Replacements in a minibinder against 5-hydroxyisourate hydrolase

The binder covers a surface of 5-hydroxyisourate hydrolase made of several strands, a short helical turn and the C-terminal loop. Leucine, valine and tyrosine side chains give this surface a hydrophobic patch, with charged residues and accessible backbone groups nearby. The binder, a helical protein of 94 residues, meets it with helices 1 and 4. All structures here are predictions, and every effect on binding is computed from them rather than measured.

Target sequence: MSAARSPITTHVLDVAEGRPAAGVAVRLERAMGGGFAPLASGVTDADGRCSTLLAPDHALEAGVYRISFDVGAYQTGFYPSVSIDFRVEATDEHYHVPLLLSPYGYSTYRGS

Starting binder sequence: NRFYERLIRIFEFLARLFEEAADETDDEEQRALLQELRAMAREMAELVREGARNGGKIPESLVRLARRFRKLYRANFPAFAAAFDPVFDEVLSQ

Folding the sequences together gives this model.
């Protein structure tokens, strides 16, 4: 389904339990003036997705973005939070940045 | 058995992850590889089910397939290793 979704999306997956991670607070920031300014926030749904973080017609700007996850509220353990910086260059593309979460490791990649 | 139920859930979850990834890529070689990983994950789930039905033993065939699966994702999708390796280390230590 390619309809109305945020140009930046994520998906949080609990690999150790083999299920999506619902209820994870997500923040999106953009690099500005030597720091990061808040841009959006949301919470993962029952499928572990946060697809409505920005308005679908939001005009992306080129630059460095930071997506952050409050994983400590989801699982007690080694990681209180995870932050991932990624670069947007093509402003007419969709950027999907999932988090694959395990107790002592995590992975991210650019998906679709 | 909670351990077997968790493994089945994990392997079915991995199959779904690779199915979605295969549906989203435009690269034919990457798609074929992701479909292969999906099929291997489904087979691992079935092998766990068979082991549970046959006296609760982890079949040697599951161990062999899990080892091959890990080799394949490490070689082609190394970004997944940090999240996946702990699960497969647990499986392969059985």
């Amino acid at each position: 389904m390619s309809a109305a979704r945020s140009p930046i999306t994520t998906h949080v997956l609990d690999v150790a339990e083999g299920r999506p991670a619902a209820g994870v607070a997500v923040r999106l920031e953009r690099a500005m003036g030597g720091g990061f300014a808040p841009l959006a926030s949301g919470v993962t749904d029952a499928d572990g997705r946060c697809s409505t973080l920005l308005a679908p017609d939001h005009a992306l700007e080129a630059g460095v973005y930071r997506i952050s996850f409050d994983v400590g509220a989801y699982q007690t353990g080694f990681y209180p939070s995870v932050s991932i910086d990624f670069r947007v260059e093509a402003t007419d593309e969709h950027y999907h940045v999932p988090l694959l979460l395990s107790p002592y490791g995590y992975s991210t990649y650019r998906g679709s | 058995n909670r351990f077997y139920e968790r493994l089945i859930r994990i392997f079915e979850f991995l199959a779904r992850l690779f199915e979605e990834a295969a549906d989203e890529t435009d690269d034919e070689e990457q798609r074929a590889l992701l479909q292969e990983l999906r099929a291997m994950a489904r087979e691992m789930a079935e092998l766990v089910r068979e082991g549970a039905r046959n006296g609760g033993k982890i079949p040697e065939s599951l161990v062999r397939l899990a080892r091959r699966f890990r080799k394949l994702y490490r070689a082609n999708f190394p970004a997944f290793a940090a999240a996946f390796d702990p699960v497969f280390d647990e499986v392969l230590s059985q």

Replacements are always in the binder. Each mutant is built on and compared with the parent, meaning the best design up to that point.

L17K puts a lysine in helix 1, where Leu17 only grazes the target's Leu13 and Tyr109. The replacement is expected to hurt and is not kept. Lys17 ends up near the target's Arg49, so repulsion between positive charges probably adds to the cost of placing a charge beside hydrophobic side chains.

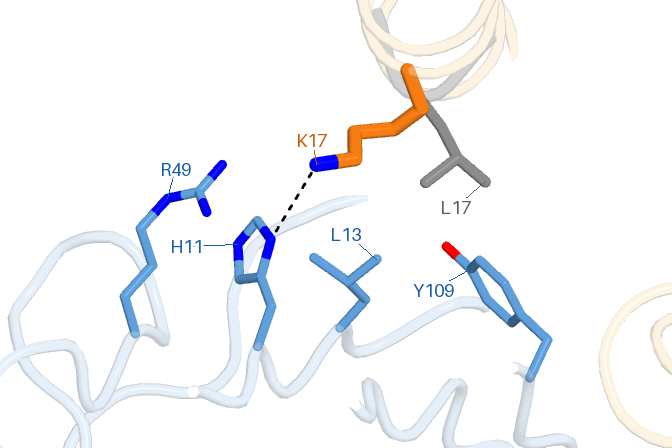
L17K, with the old side chain in gray, the new one in orange, and the target's His11, Leu13, Arg49 and Tyr109 in blue. The close-ups each come from a single predicted structure, whose polar contacts are dashed; the discussion ignores those that don't recur across predictions.

F13Q/V87E alters both contact helices. Phe13 in helix 1 rests against the target's Leu13, Val15, Gly18 and Arg19, and Val87 in helix 4 meets the same Val15. This pair is expected to hurt badly, and no reliable bound arrangement is predicted. Two polar side chains would cover the target's Val15 poorly, although the loss cannot be assigned to either one.

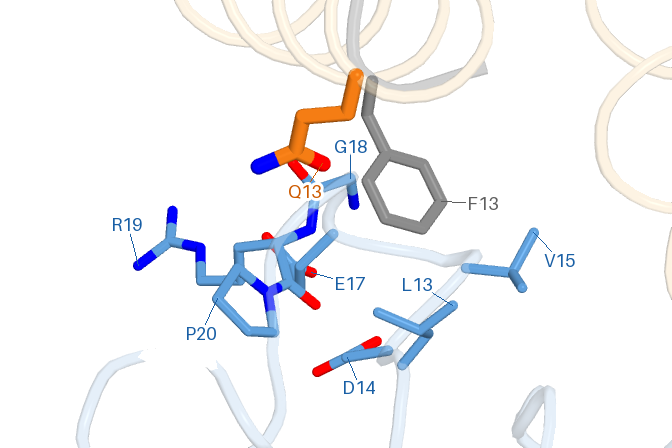
F13Q overlaid on the parent's pose, with target residues including Leu13, Val15, Gly18 and Arg19.

In R6I/A83Q, the outgoing Arg6 of helix 1 hydrogen-bonds to the backbone of the target's Ala16. Ala83 of helix 4 lies against the target's Leu100 and Tyr106, and its backbone bonds to Ser102 and Ser107. The mutant is expected to hurt a great deal, and its position on the target is uncertain. Glutamine may be too long for so close an approach, and losing the arginine's hydrogen bond could also matter.

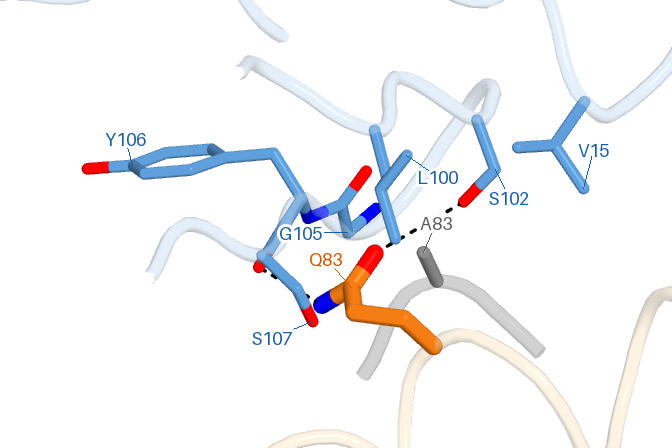
A83Q beside the target's Leu100, Ser102, Tyr106 and Ser107.

I10Y/E24R changes two helix 1 residues: Ile10, which touches the target's Ala16, and Glu24, which touches its terminal Ser112. Together they are expected to hurt severely. There is no dependable complex to inspect, so crowding by the tyrosine and an unfavorable charge reversal both remain possible.

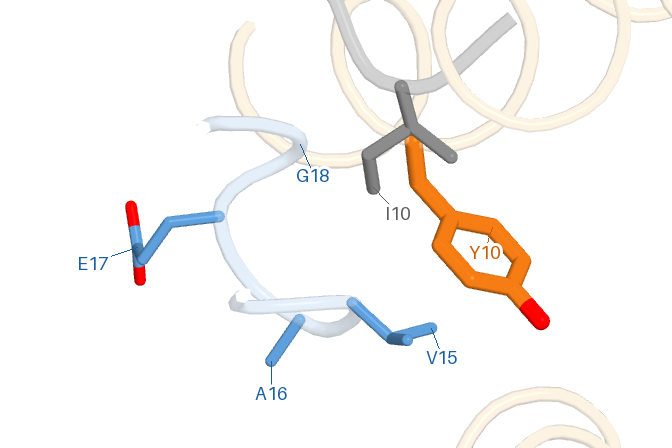
I10Y with the target's Val15, Ala16, Glu17 and Gly18.

R9T shortens Arg9 of helix 1, which forms a salt bridge with the target's Glu17, hydrogen-bonds to that residue's backbone and lies on Gly18, close to the positive Arg19. Threonine is expected to hurt. It retains only the Gly18 contact, and elsewhere the binder loses the Glu20 salt bridge to target Arg49 and the Phe80 backbone bond to target Ser107. The long reach to Glu17 seems worth more than any relief from repulsion.

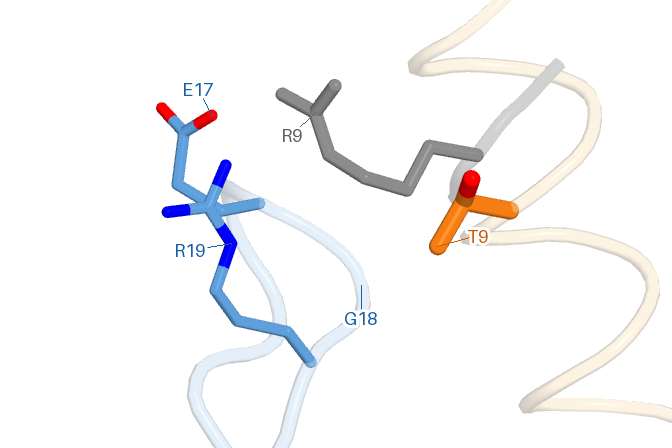
R9T next to the target's Glu17, Gly18 and Arg19.

R9H/A83F exchanges the same Glu17-binding arginine, along with the alanine that sits against the target's Leu100 and Tyr106. The combination is expected to hurt greatly, and the binder finds no convincing placement. Histidine is shorter than arginine and mostly uncharged, while a phenyl ring at position 83 could push helix 4 away from the target. Either might be responsible.

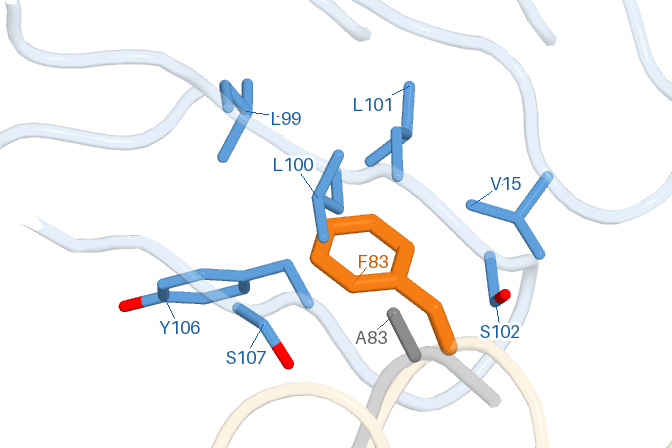
A83F superimposed on the parent's pose, among target residues including Leu100, Ser102, Tyr106 and Ser107.

L17F places an aromatic ring where the binder's Leu17 makes only light contact with the target's Leu13 and Tyr109. It is expected to help, and this mutant becomes the parent. Phe17 presses against both residues and also reaches the target's Leu100, while the binder's Arg6 gains a salt bridge to target Glu17. The ring probably fills hydrophobic space that leucine leaves open.

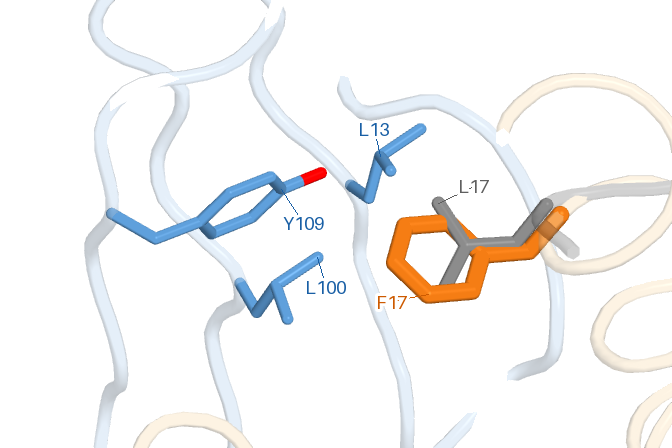
L17F with the target's Leu13, Leu100 and Tyr109.

R9M/E24K replaces the arginine bonded to the target's Glu17 and the glutamate lying against its Ser112. These replacements are expected to hurt a lot. Met9 merely brushes target Glu17 and Gly18, Lys24 hardly reaches Ser112, and the binder's Arg6 loses its salt bridge. Leaving Glu17 without either charged partner is a plausible cause, though the charge reversal at position 24 may contribute.

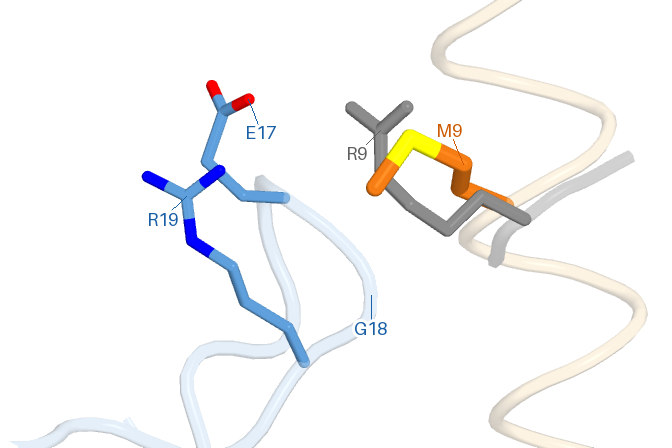
R9M near the target's Glu17, Gly18 and Arg19.

R6V/A81L involves Arg6, now bonded to both the Ala16 backbone and Glu17 of the target, and Ala81 of helix 4, which just skims target Ser107. The pair is expected to hurt substantially, with no trustworthy complex predicted. Valine cannot make the arginine's polar bonds, which may explain the result, but the bulkier Leu81 cannot be ruled out.

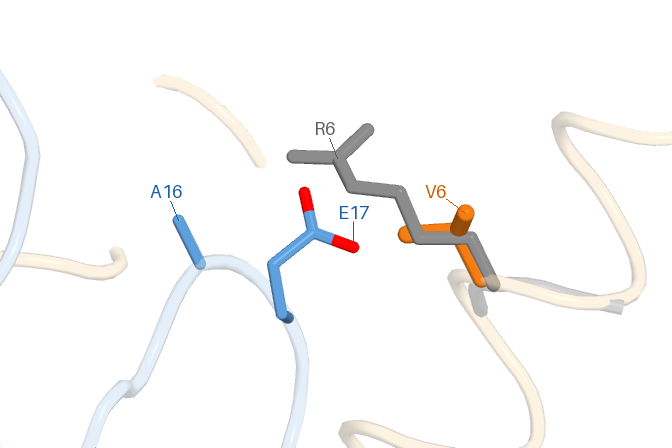
R6V laid over the parent's pose, with the target's Ala16 and Glu17.

F13P/F80N exchanges two rings. Phe13 covers the target's Leu13, Val15, Gly18 and Arg19, while Phe80 of helix 4 contacts target Leu100 and Tyr109 and bonds through its backbone to Ser107. This mutant is expected to hurt severely and has no well-defined binding mode. It gives up much hydrophobic surface, and a proline in the middle of helix 1 is likely to distort it.

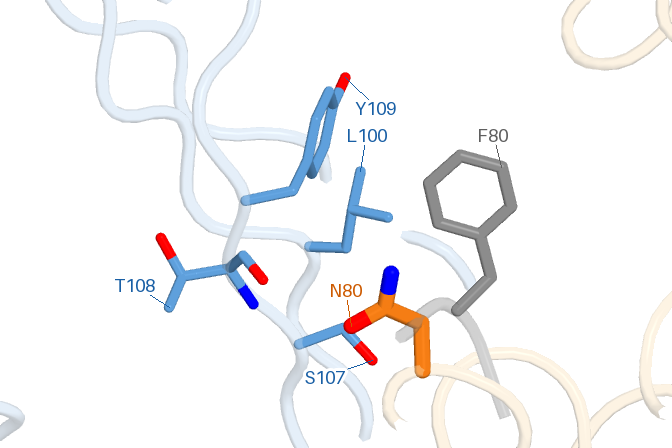
F80N placed on the parent's pose, with the target's Leu100, Ser107, Thr108 and Tyr109.

F17Y adds a hydroxyl to the ring that sits among the target's Leu13, Leu100 and Tyr109. The addition is expected to hurt, so Phe17 stays. Tyr17 still lies against both leucines but meets Tyr109 through a hydrogen bond. Meanwhile the binder's Phe13 loses contact with target Val15, and its Arg6 loses the salt bridge to target Glu17. Accommodating the hydroxyl appears to cost more than the new bond returns.

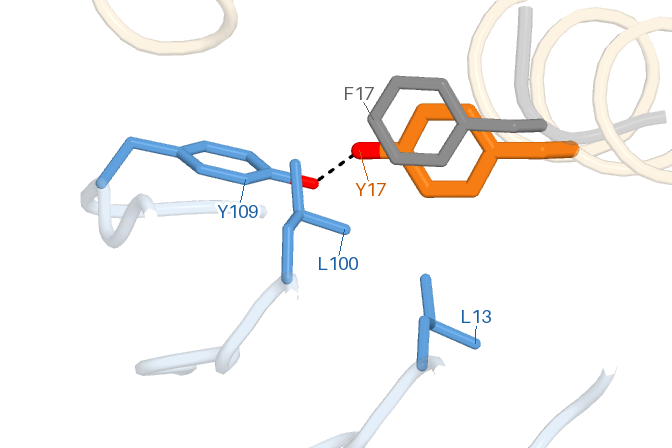
F17Y among the target's Leu13, Leu100 and Tyr109.

F13L/A82P trims the side chain that covers the target's Leu13, Val15, Gly18 and Arg19, and puts proline in helix 4, where Ala82 lightly touches target Gly105, Tyr106 and Ser107. The two are expected to help, and both pass into the parent. The binder's new Leu13 keeps the phenylalanine's partners except Val15, and Pro82 remains a marginal contact. The binder's Arg9 now leans on target Arg19, its Arg16 pairs with target Asp47, and its Glu24 bonds to the backbone of target Ser112. The Arg6 salt bridge and the contact of Phe80 with target Leu100 are lost. These scattered changes suggest that the helices settle a little differently, but neither replacement can be credited alone.

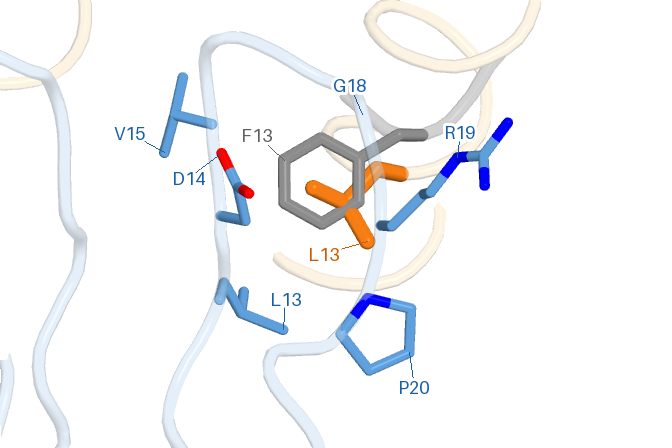
F13L with target residues including Leu13, Val15, Gly18 and Arg19.

T25H/F80Q changes Thr25, a loop residue with no consistent target contact, and Phe80, which lies on the target's Tyr109 and bonds to Ser107. This is expected to hurt markedly. Gln80 keeps the backbone bond but rests on Ser107 in place of Tyr109, His25 only grazes target Ser112, and the binder's Phe84 comes off target Val15. Loss of the ring from the hydrophobic patch is the likelier cause.

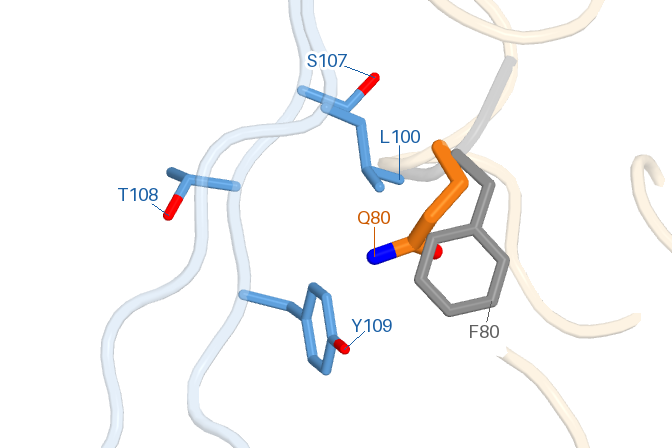
F80Q beside the target's Leu100, Ser107, Thr108 and Tyr109.

E28P replaces a helix 2 glutamate that makes no lasting contact with the target. It is expected to make little difference, and the parent is unchanged. Pro28 also stays clear of the interface, which probably explains the tolerance.

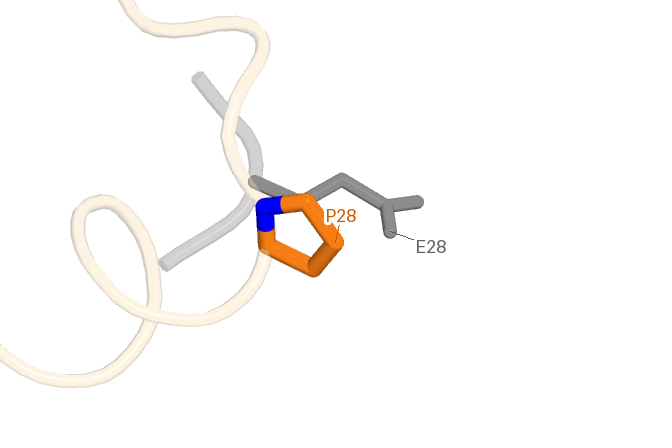
E28P, with no target residue near enough to be drawn.

F17Y/F84Q alters Phe17, which contacts the target's Leu13, Leu100 and Tyr109, and Phe84 of helix 4, which contacts target Val15 and Leu100. The mutant is expected to hurt greatly and cannot be placed with confidence. Tyrosine alone has a milder effect in an earlier parent, which suggests that removing the Phe84 ring adds to the damage.

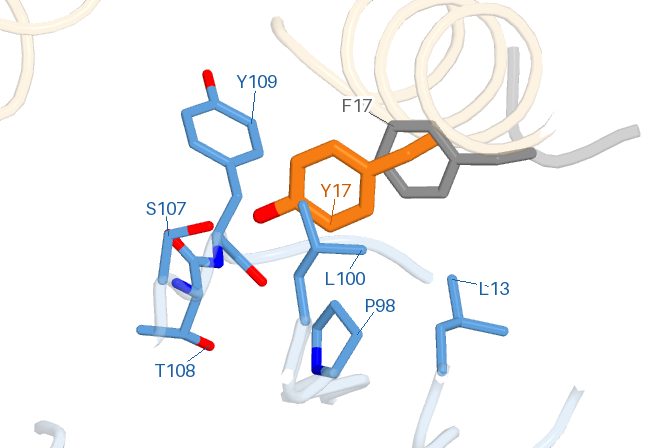
F17Y with target residues including Leu13, Pro98, Leu100 and Tyr109.

A21V/A79V enlarges two alanines. Ala21 in helix 1 has no regular target contact, and Ala79 in helix 4 bonds through its backbone to the target's Ser107. The valines are expected to help and are both carried forward. Val21 just reaches target Tyr109, Val79 preserves the backbone bond, and the binder's Phe80 regains target Leu100. The added bulk may firm up the packing around the rings, although these modest contact changes explain the gain only in part.

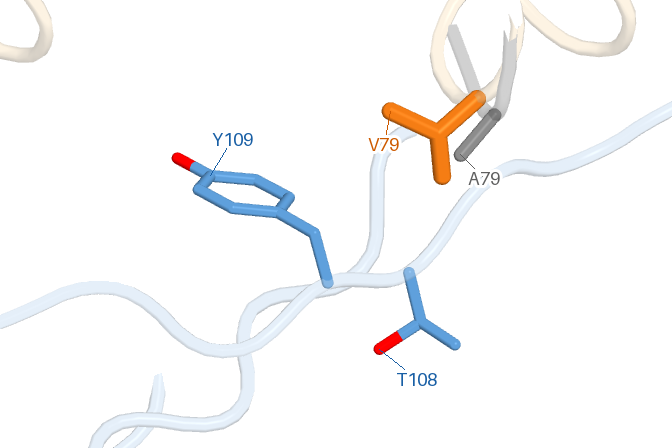
A79V next to the target's Thr108 and Tyr109.

V21L/A83F adds bulk to Val21, at the edge of the target's Tyr109, and to Ala83, which faces target Leu100 and Tyr106. The enlargement is expected to hurt badly, and no credible complex emerges. Every mutant with a larger residue at position 83 fares this way, which points to a lack of room, though each also carries a second replacement.

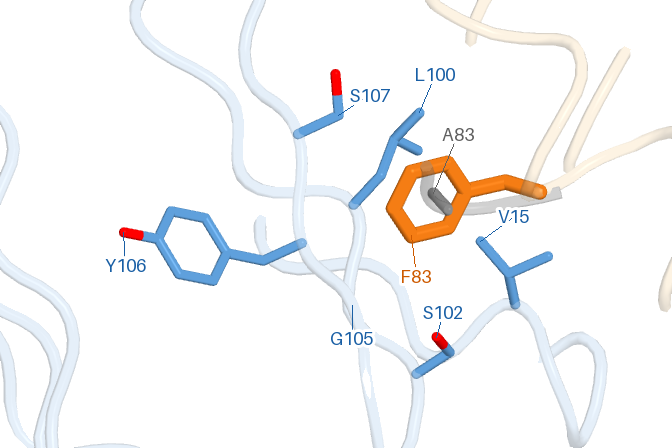
A83F with the target's Val15, Leu100, Ser102, Tyr106 and Ser107.

F17T/R70Q swaps the ring lying on the target's Leu13, Leu100 and Tyr109, together with a helix 3 arginine that has no stable target contact. It is expected to hurt. Thr17 scarcely touches target Leu13 and Tyr109 and misses Leu100, and the binder's Val87 loses target Val15. Threonine is probably too small and polar to fill the ring's place.

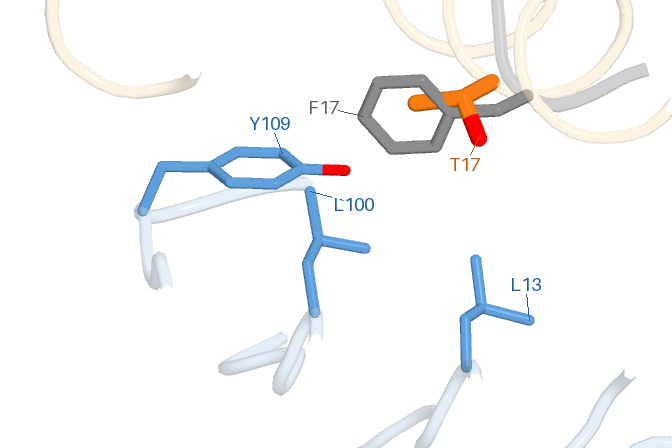
F17T facing the target's Leu13, Leu100 and Tyr109.

E24D/E28P shortens Glu24, which touches the target's Ser112 and bonds to its backbone, and again replaces Glu28, away from the interface. The pair is expected neither to help nor to hurt appreciably, and is not adopted. Asp24 keeps the contact without the hydrogen bond, suggesting that this bond contributes little.

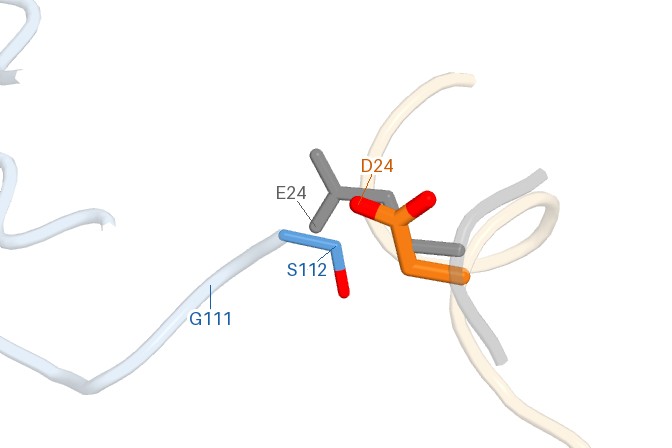
E24D beside the target's Gly111 and Ser112.

The best design overall is F13L/L17F/A21V/A79V/A82P, whose predicted binding is far better than that of the starting design and whose interface is modelled with confidence.

Final binder sequence: NRFYERLIRIFELLARFFEEVADETDDEEQRALLQELRAMAREMAELVREGARNGGKIPESLVRLARRFRKLYRANFPVFAPAFDPVFDEVLSQ

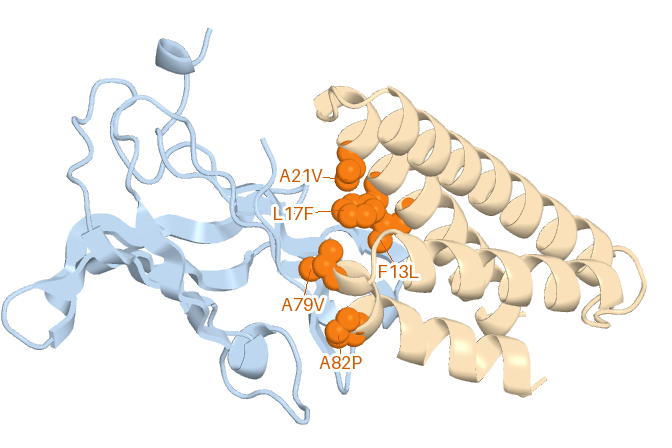
The whole final complex, with the target in pale blue, the binder in pale orange and the side chains that differ from the start as orange spheres.

The predictions favor a binder that covers the target's Leu13, Val15, Leu100 and Tyr109 with hydrophobic side chains. The clearest evidence is at binder position 17, where phenylalanine does better than leucine or tyrosine, and lysine does worse than leucine. The binder's Leu13, Phe80, Phe84 and Val87 complete this surface. Position 83 appears to need a residue as small as alanine, letting the backbone of helix 4 bond to the target's Ser102 and Ser107. The binder's Leu13 with Pro82, and Val21 with Val79, are favored as pairs.

Around that center, the predictions favor arginine at position 9 to reach the target's Glu17. With less direct support, they favor Arg6 and Ile10 beside target Ala16, Glu20 opposite target Arg49, and an acidic residue at position 24 near target Ser112. They argue against polar replacements in the hydrophobic center, positive charge near the target's Arg49, bulk at position 83 and proline in the middle of helix 1.